The target was the ribosome hibernation promoting factor from Gammaproteobacteria.

Target sequence: MDLIITGQHIDISDAIKQYIEEKVQRVASHSEPIVSAHVVLHVEKSNNDAEITVTLSGAQIHARAQASDMYGAIDAMTEKLDAQLRKHKDRGVHHHQKDGGIKRILEES

Starting binder, a 68-residue minibinder: GREVVIPLVDSKGNRAILIVDLDDDDLTYIYILEPGAERSEELRRLFREAIEFLEEWARRERERAAAQ

Co-folded model of the target and the binder:
Amino acid sequence: MDLIITGQHIDISDAIKQYIEEKVQRVASHSEPIVSAHVVLHVEKSNNDAEITVTLSGAQIHARAQASDMYGAIDAMTEKLDAQLRKHKDRGVHHHQKDGGIKRILEES
Amino acid sequence: GREVVIPLVDSKGNRAILIVDLDDDDLTYIYILEPGAERSEELRRLFREAIEFLEEWARRERERAAAQ
């Protein structure tokens, strides 16, 4: 898994970088293989923004969260990511999927 | 959880699905492509347009709820 962490007009401390790596790796450990992940951190006034775009085989997941501190934003972001990965895994385990799962998802909607 | 499922099809028949979490103020989504559809510029444009529309819709809903 390639993990890129970008700070938009901010410097990212080693502590925050390591925290993101640990949180994302934990979520990745029980998901399908992640090809790449790109985390973008932003601070505007007192609002801390964290967003992640995860690339899987044939899919892309995006999650974003805001909080009063950056660790809180990262926590909320990774919780949303984990929930989406679990939903995607549940879709992907259905039997008899012939077209990468799109037909199955449309039938269930 | 409320989700909206948006099927996307380009003029060549390439297919994708955009699934958006409506209960999330920050517009969390998953975008699923059929094999080979990754190269479709038309699908990329449709995806971008759909996300922009949903972001504006979500912003309006957040403002309306806050006014209540």

Every structure and every effect on binding described here came from computation, and none was measured in an experiment.

Let's begin with R15K, D24E and L27P, made together on the starting design, our first reference. The binder's Arg15 formed a salt bridge with target Asp99, its Asp24 formed one with target Lys80, and its Leu27 grazed target His62 and Arg64. The modelled interface deteriorated sharply, and no reliable pose emerged. Both charges had been preserved, so side-chain reach may have mattered, or proline may have distorted the loop before the binder's third strand.

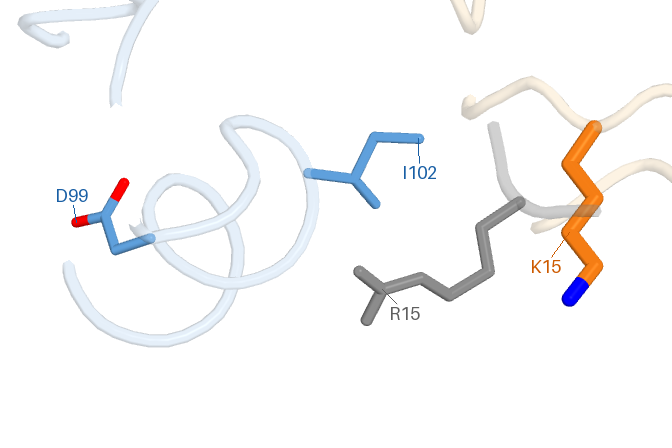
R15K beside target Asp99 and Ile102, with the old side chain in gray, the new one in orange and target residues in blue. Throughout, dashed lines are the polar contacts of just the one model drawn; a bond that most other predictions lack is treated as absent in the text.

The next variant paired Y31F with E34R. Tyr31, on that third strand, made a backbone hydrogen bond with target Gln60, and Glu34, in the following loop, brushed target Asp99 and Ile102. The result was a large deterioration, with no trustworthy placement of the binder. A backbone bond needs no tyrosine hydroxyl, which made the charge reversal the likelier suspect.

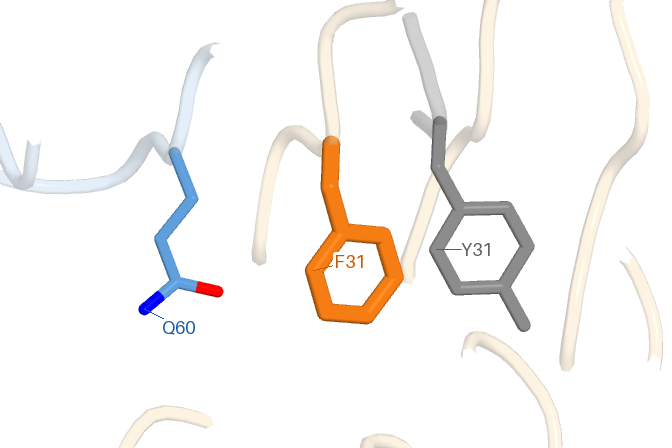
Y31F next to target Gln60.

Then came T28W, I32V and E55K. Thr28 rested against target Ala63 and Gln84, Ile32 lay on target His88, and Glu55, on the binder's helix, paired with target Arg64. The modelled interface fell away badly, leaving the pose uncertain. Tryptophan may have crowded the site, valine offered less surface, and lysine could have repelled the arginine, but these effects could not be separated.

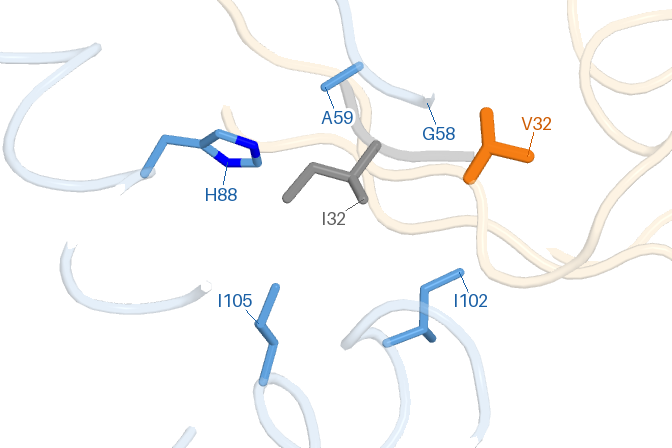
I32V, laid onto the reference pose, with target Gly58, Ala59, His88, Ile102 and Ile105.

Now consider R15E, I17F and F47Q. Arg15 had its bridge to target Asp99, and Phe47, on the helix, skimmed target Gln60. Ile17, on the second strand, sat against a hydrophobic helical patch formed by target Ile102, Ile105 and Leu106. Together these changes made the modelled interface much worse. Gln47 hydrogen-bonded to target Gln60, but Glu15 lost the bridge and Phe17 lost target Ile105. The binder's Arg62 also came near target Arg64, so poorer packing and poorer charge matching may both have contributed.

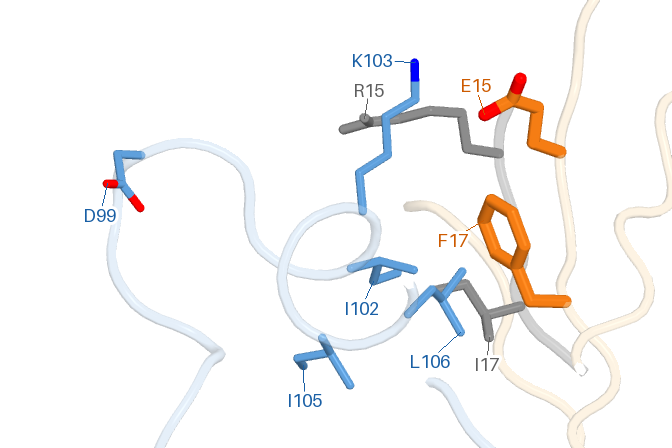
I17F and R15E with target Asp99, Ile102, Lys103, Ile105 and Leu106.

Another variant combined I17E, D24E and L33N. Ile17 covered the hydrophobic patch, Asp24 paired with target Lys80, and Leu33 bonded through its backbone to target Gly58. A steep deterioration followed, and the binder could not be placed with confidence. Pressing a carboxylate against nonpolar side chains is costly, so Glu17 was a plausible cause.

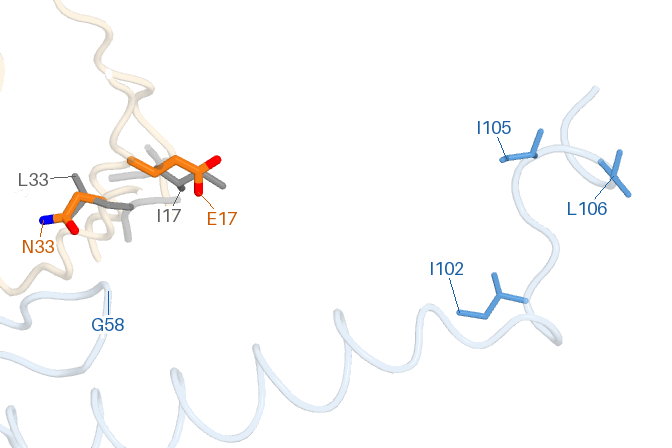
I17E and L33N with target Gly58, Ile102, Ile105 and Leu106.

I17V and L33F revisited two of those sites, the isoleucine on the target's hydrophobic patch and the leucine bonded to target Gly58. The modelled interface improved, and this variant became the reference. Val17 still met target Ile102 and Leu106, while Phe33 kept the backbone bond and added packing against target Gly58, Ala59 and His95. The binder's Pro7, Ile30 and Ile32 gained contacts too. The ring probably covered surface that leucine had missed, although valine may have shared the credit.

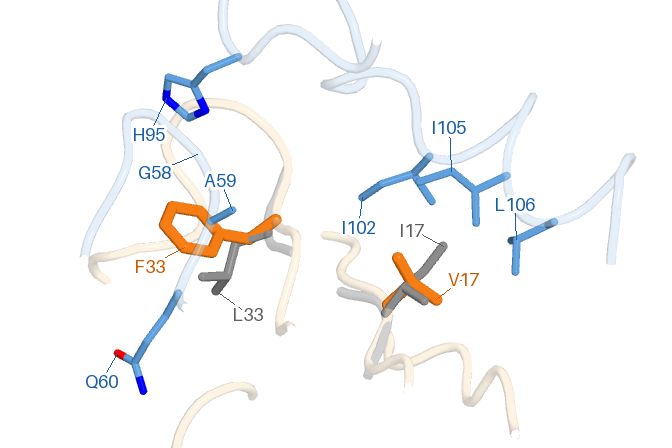
L33F and I17V with target Gly58, Ala59, Gln60, His95, Ile102, Ile105 and Leu106.

F47Q was then tried alone, replacing the phenylalanine that only skimmed target Gln60. It improved the modelled interface and was carried forward. Gln47 held no lasting contact with the target, so the contacts did not explain the gain. Notice that this same change had been part of a much poorer variant, where its companions now looked more responsible.

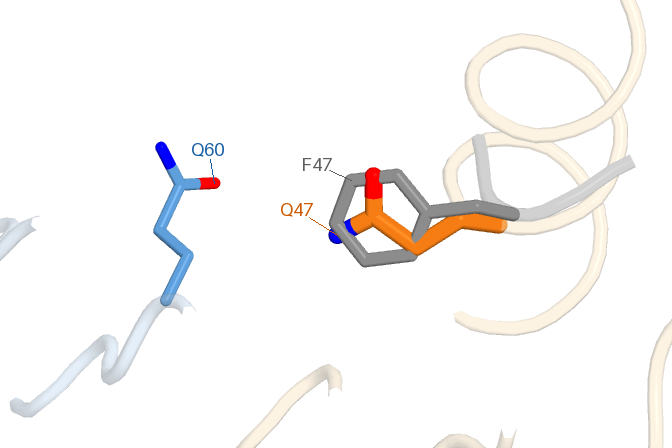
F47Q near target Gln60.

Next were V17L and E34Y. In the current reference, Val17 leaned on target Ile105 and Glu34 on target Asp99. The modelled interface deteriorated heavily. Both new side chains settled against target Ile102, while the binder's Val5, Pro7 and Ile32 lost their hold on target Ser109, Leu106 and Ile105, respectively. The larger residues may have pushed this end of the target away from the binder's sheet.

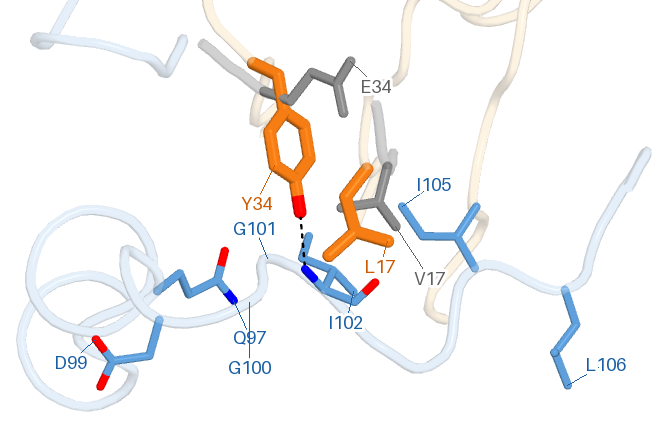
E34Y and V17L with target Gln97, Asp99, Gly100, Gly101, Ile102, Ile105 and Leu106.

V17L was also combined with I19Y. Val17 touched target Ile105, and its strand neighbor Ile19 made glancing contact with target Arg91 and Ile105. Here the deterioration was again large. Leu17 reached the whole hydrophobic patch and Tyr19 lay against target Arg91, yet Val5 and Pro7 once more lost their contacts. Extra packing in one place seemed to cost packing nearby.

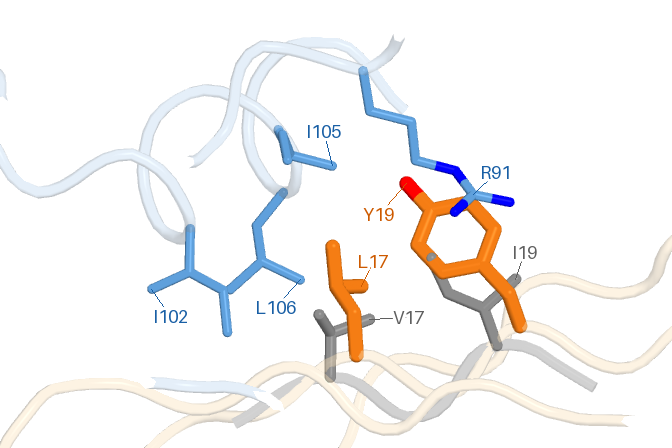
V17L and I19Y with target Arg91, Ile102, Ile105 and Leu106.

R15N changed a single residue, an arginine that by now only brushed target Ile102. The modelled interface was essentially unchanged, and the reference stayed. Asn15 made the same faint contact. With its original salt bridge already absent, the arginine apparently had little to lose.

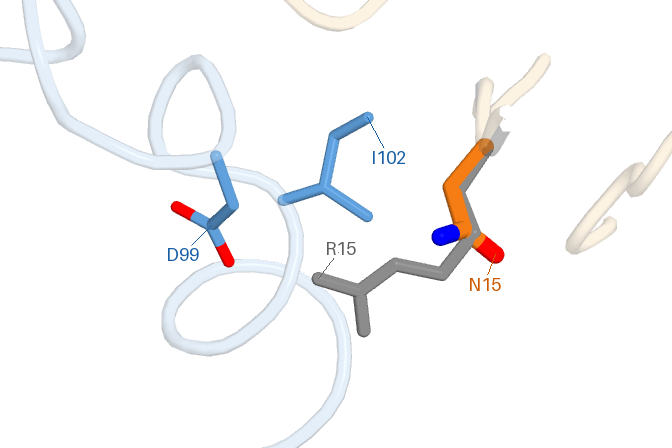
R15N beside target Asp99 and Ile102.

Take T28A, Y31L and Q47R next. Thr28 contacted target Ala63 and Gln84, Tyr31 made its backbone bond to target Gln60, and Gln47 had no regular partner. This combination improved the modelled interface and became the reference. Ala28 kept only target Ala63, Leu31 preserved the backbone bond, and Arg47 remained unengaged. Elsewhere, Glu3 regained a salt bridge to target Arg91, and Val17 shifted onto target Ile102 and Leu106. Smaller side chains may have let the strand settle better, but no single change could be credited.

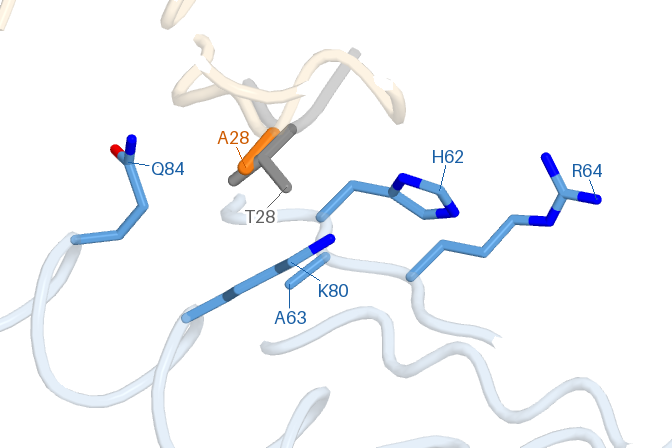
T28A with target His62, Ala63, Arg64, Lys80 and Gln84.

The following variant carried L31D, E34K and E38L. Leu31 was backbone-bonded to target Gln60, Glu34 lay lightly against target Asp99 and Ile102, and Glu38 hydrogen-bonded to target His95. The modelled interface suffered a large setback. Asp31 kept the backbone bond, but Leu38 traded the histidine for target Gln60, and the binder's Pro35 lost target Asp99 and Gly100. The binder's loop had probably been unsettled, and aspartate is also a poor strand former.

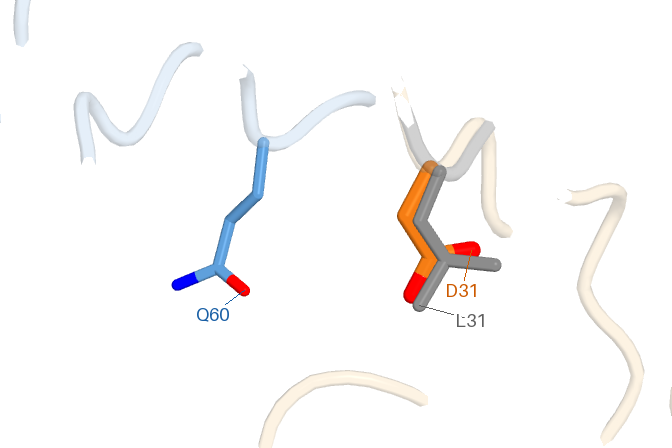
L31D next to target Gln60.

Y29F and E34M came next. Tyr29 both lay against target His62 and bonded to its backbone, while Glu34 had its light contacts with target Asp99 and Ile102. The modelled interface deteriorated greatly. Phe29 retained both interactions and Met34 packed against target Ile102, but Asp26 lost its bridge to target Arg64 as that binder loop found new partners. The cause was unclear, although every variant replacing Glu34 had fared badly.

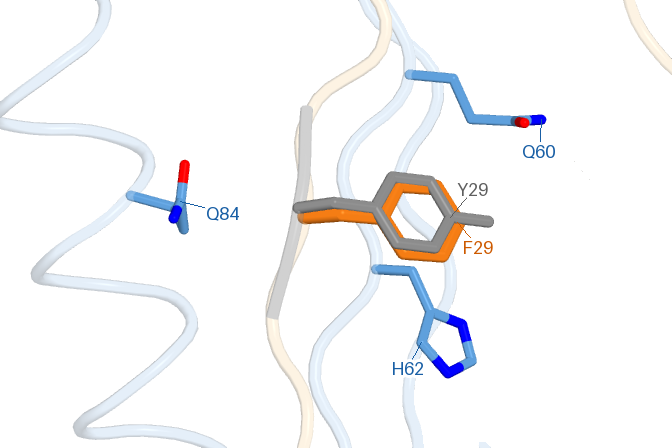
Y29F with target Gln60, His62 and Gln84.

We turn to V17A and D21Y. Val17 sat on target Ile102 and Leu106, and Asp21 formed a salt bridge with target Lys87. The modelled interface deteriorated plainly. Ala17 reached only target Ile102. Tyr21 lay against target Gln84 and Lys87 but could not replace the charge, and Glu3 lost its bridges to target Lys87 and Arg91. The new packing probably did not repay those losses.

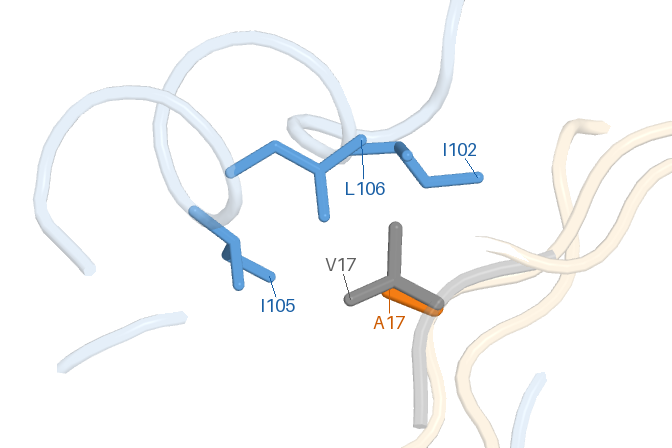
V17A against target Ile102, Ile105 and Leu106.

Y29H and L31T altered the third strand, where Tyr29 paired with and rested on target His62 and Leu31 paired with target Gln60. The modelled interface held about level, so the reference was kept. Both backbone bonds survived, and His29 still lay against target His62. These positions seemed to accept polar side chains that preserved the strand pairing.

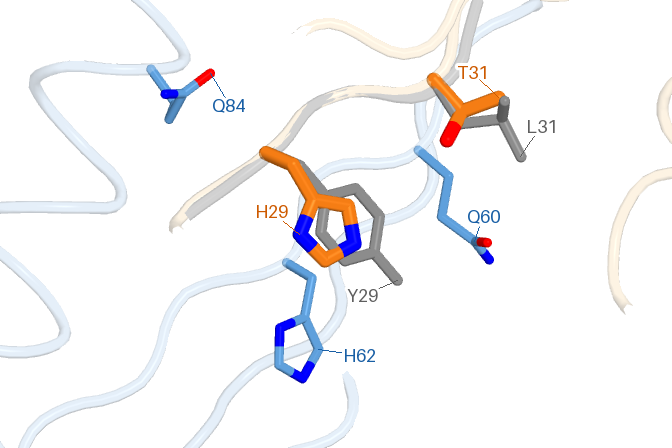
Y29H and L31T with target Gln60, His62 and Gln84.

Then E3F was joined with V17L. Glu3, on the first strand, bridged target Lys87 and Arg91, and Val17 touched target Ile102 and Leu106. The deterioration was severe, with no dependable pose. Phenylalanine removed the charge that suited this basic surface. Leucine at 17 had also appeared only in much poorer variants, perhaps because it lacks the branching next to the backbone that suits valine and isoleucine to strands.

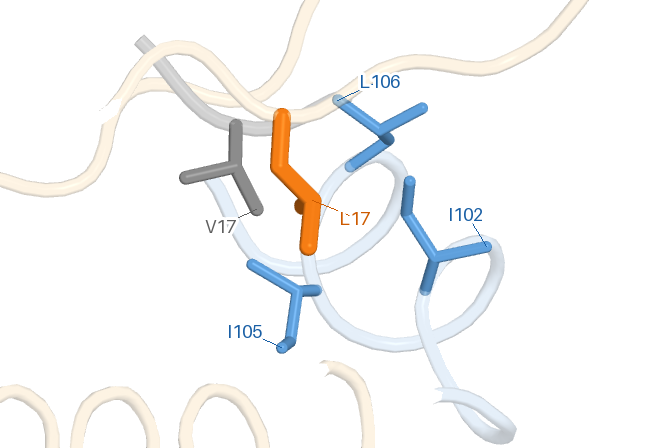
V17L against target Ile102, Ile105 and Leu106.

A28Q and I32P replaced the alanine against target Ala63 and the isoleucine against target His88. The modelled interface became far poorer. Gln28 added contacts with target Lys80 and Gln84 and a hydrogen bond to the backbone of target Arg64, while Pro32 met target Ile105 instead of His88. Asp26 lost its bridge to target Arg64. Proline lacks a backbone NH and may have distorted the strand, though glutamine could also have displaced the nearby acidic loop.

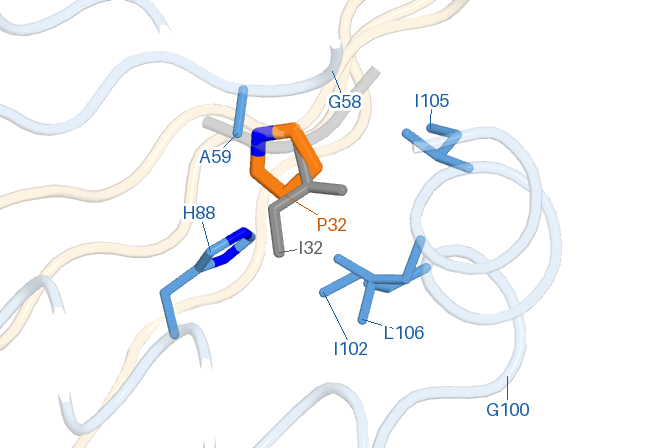
I32P with target Gly58, Ala59, His88, Gly100, Ile102, Ile105 and Leu106.

L31I exchanged the leucine that was backbone-bonded to target Gln60 for its isomer. The modelled interface showed no real change, and the reference stood. Ile31 kept the bond and added packing against that glutamine, to no evident benefit, again suggesting that the backbone did most of the work here.

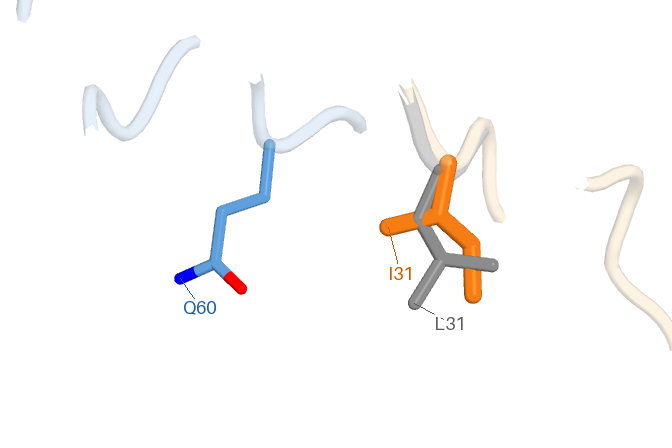
L31I next to target Gln60.

The best design overall was therefore the reference carrying I17V, T28A, Y31L, L33F and F47R, the last reached by way of glutamine. Its interface was confidently modelled and far improved over the start.

Final binder: GREVVIPLVDSKGNRAVLIVDLDDDDLAYILIFEPGAERSEELRRLRREAIEFLEEWARRERERAAAQ

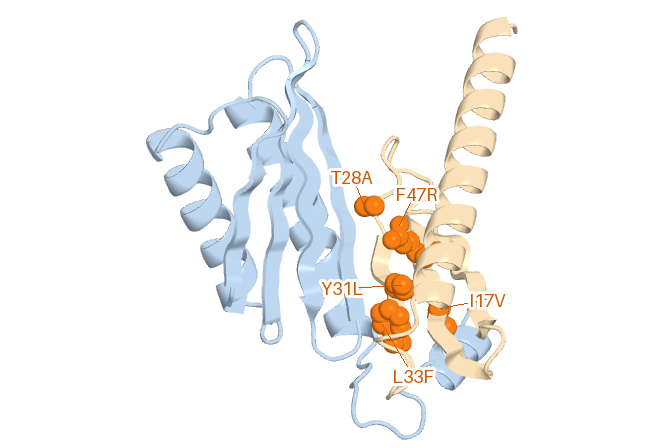
The final complex, with the target in pale blue, the binder in pale orange and the side chains that differ from the start as orange spheres.

So what does this target want? The predictions favored a binder strand pairing through positions 29, 31 and 33 with the backbone of target His62, Gln60 and Gly58. Tyrosine or histidine served at 29, and leucine, isoleucine or threonine at 31. The best design had phenylalanine at 33, isoleucines at 30 and 32 against target His88, and a small residue at 28 facing target Ala63.

On the target's patch of Ile102, Ile105 and Leu106, the predictions favored a compact, branched hydrophobic residue at binder position 17, valine or isoleucine, with Val5 and Pro7 in contact nearby. They also favored acids opposite the target's basic residues: Glu3 and Asp21 at target Lys87, Glu3 at target Arg91, Asp24 and Asp26 at target Lys80, and Asp26 at target Arg64. The binder loop holding Glu34, Pro35 and Glu38 was best left intact, and position 47 did better with a polar residue than with phenylalanine.

The changes to avoid were mostly seen in combination, so their individual blame remained an inference. They were proline in or just before the pairing strand, a large residue at 28, leucine, phenylalanine, alanine or glutamate at 17, and loss of those acids. Added contacts alone were a poor guide, since they often came at the expense of contacts elsewhere.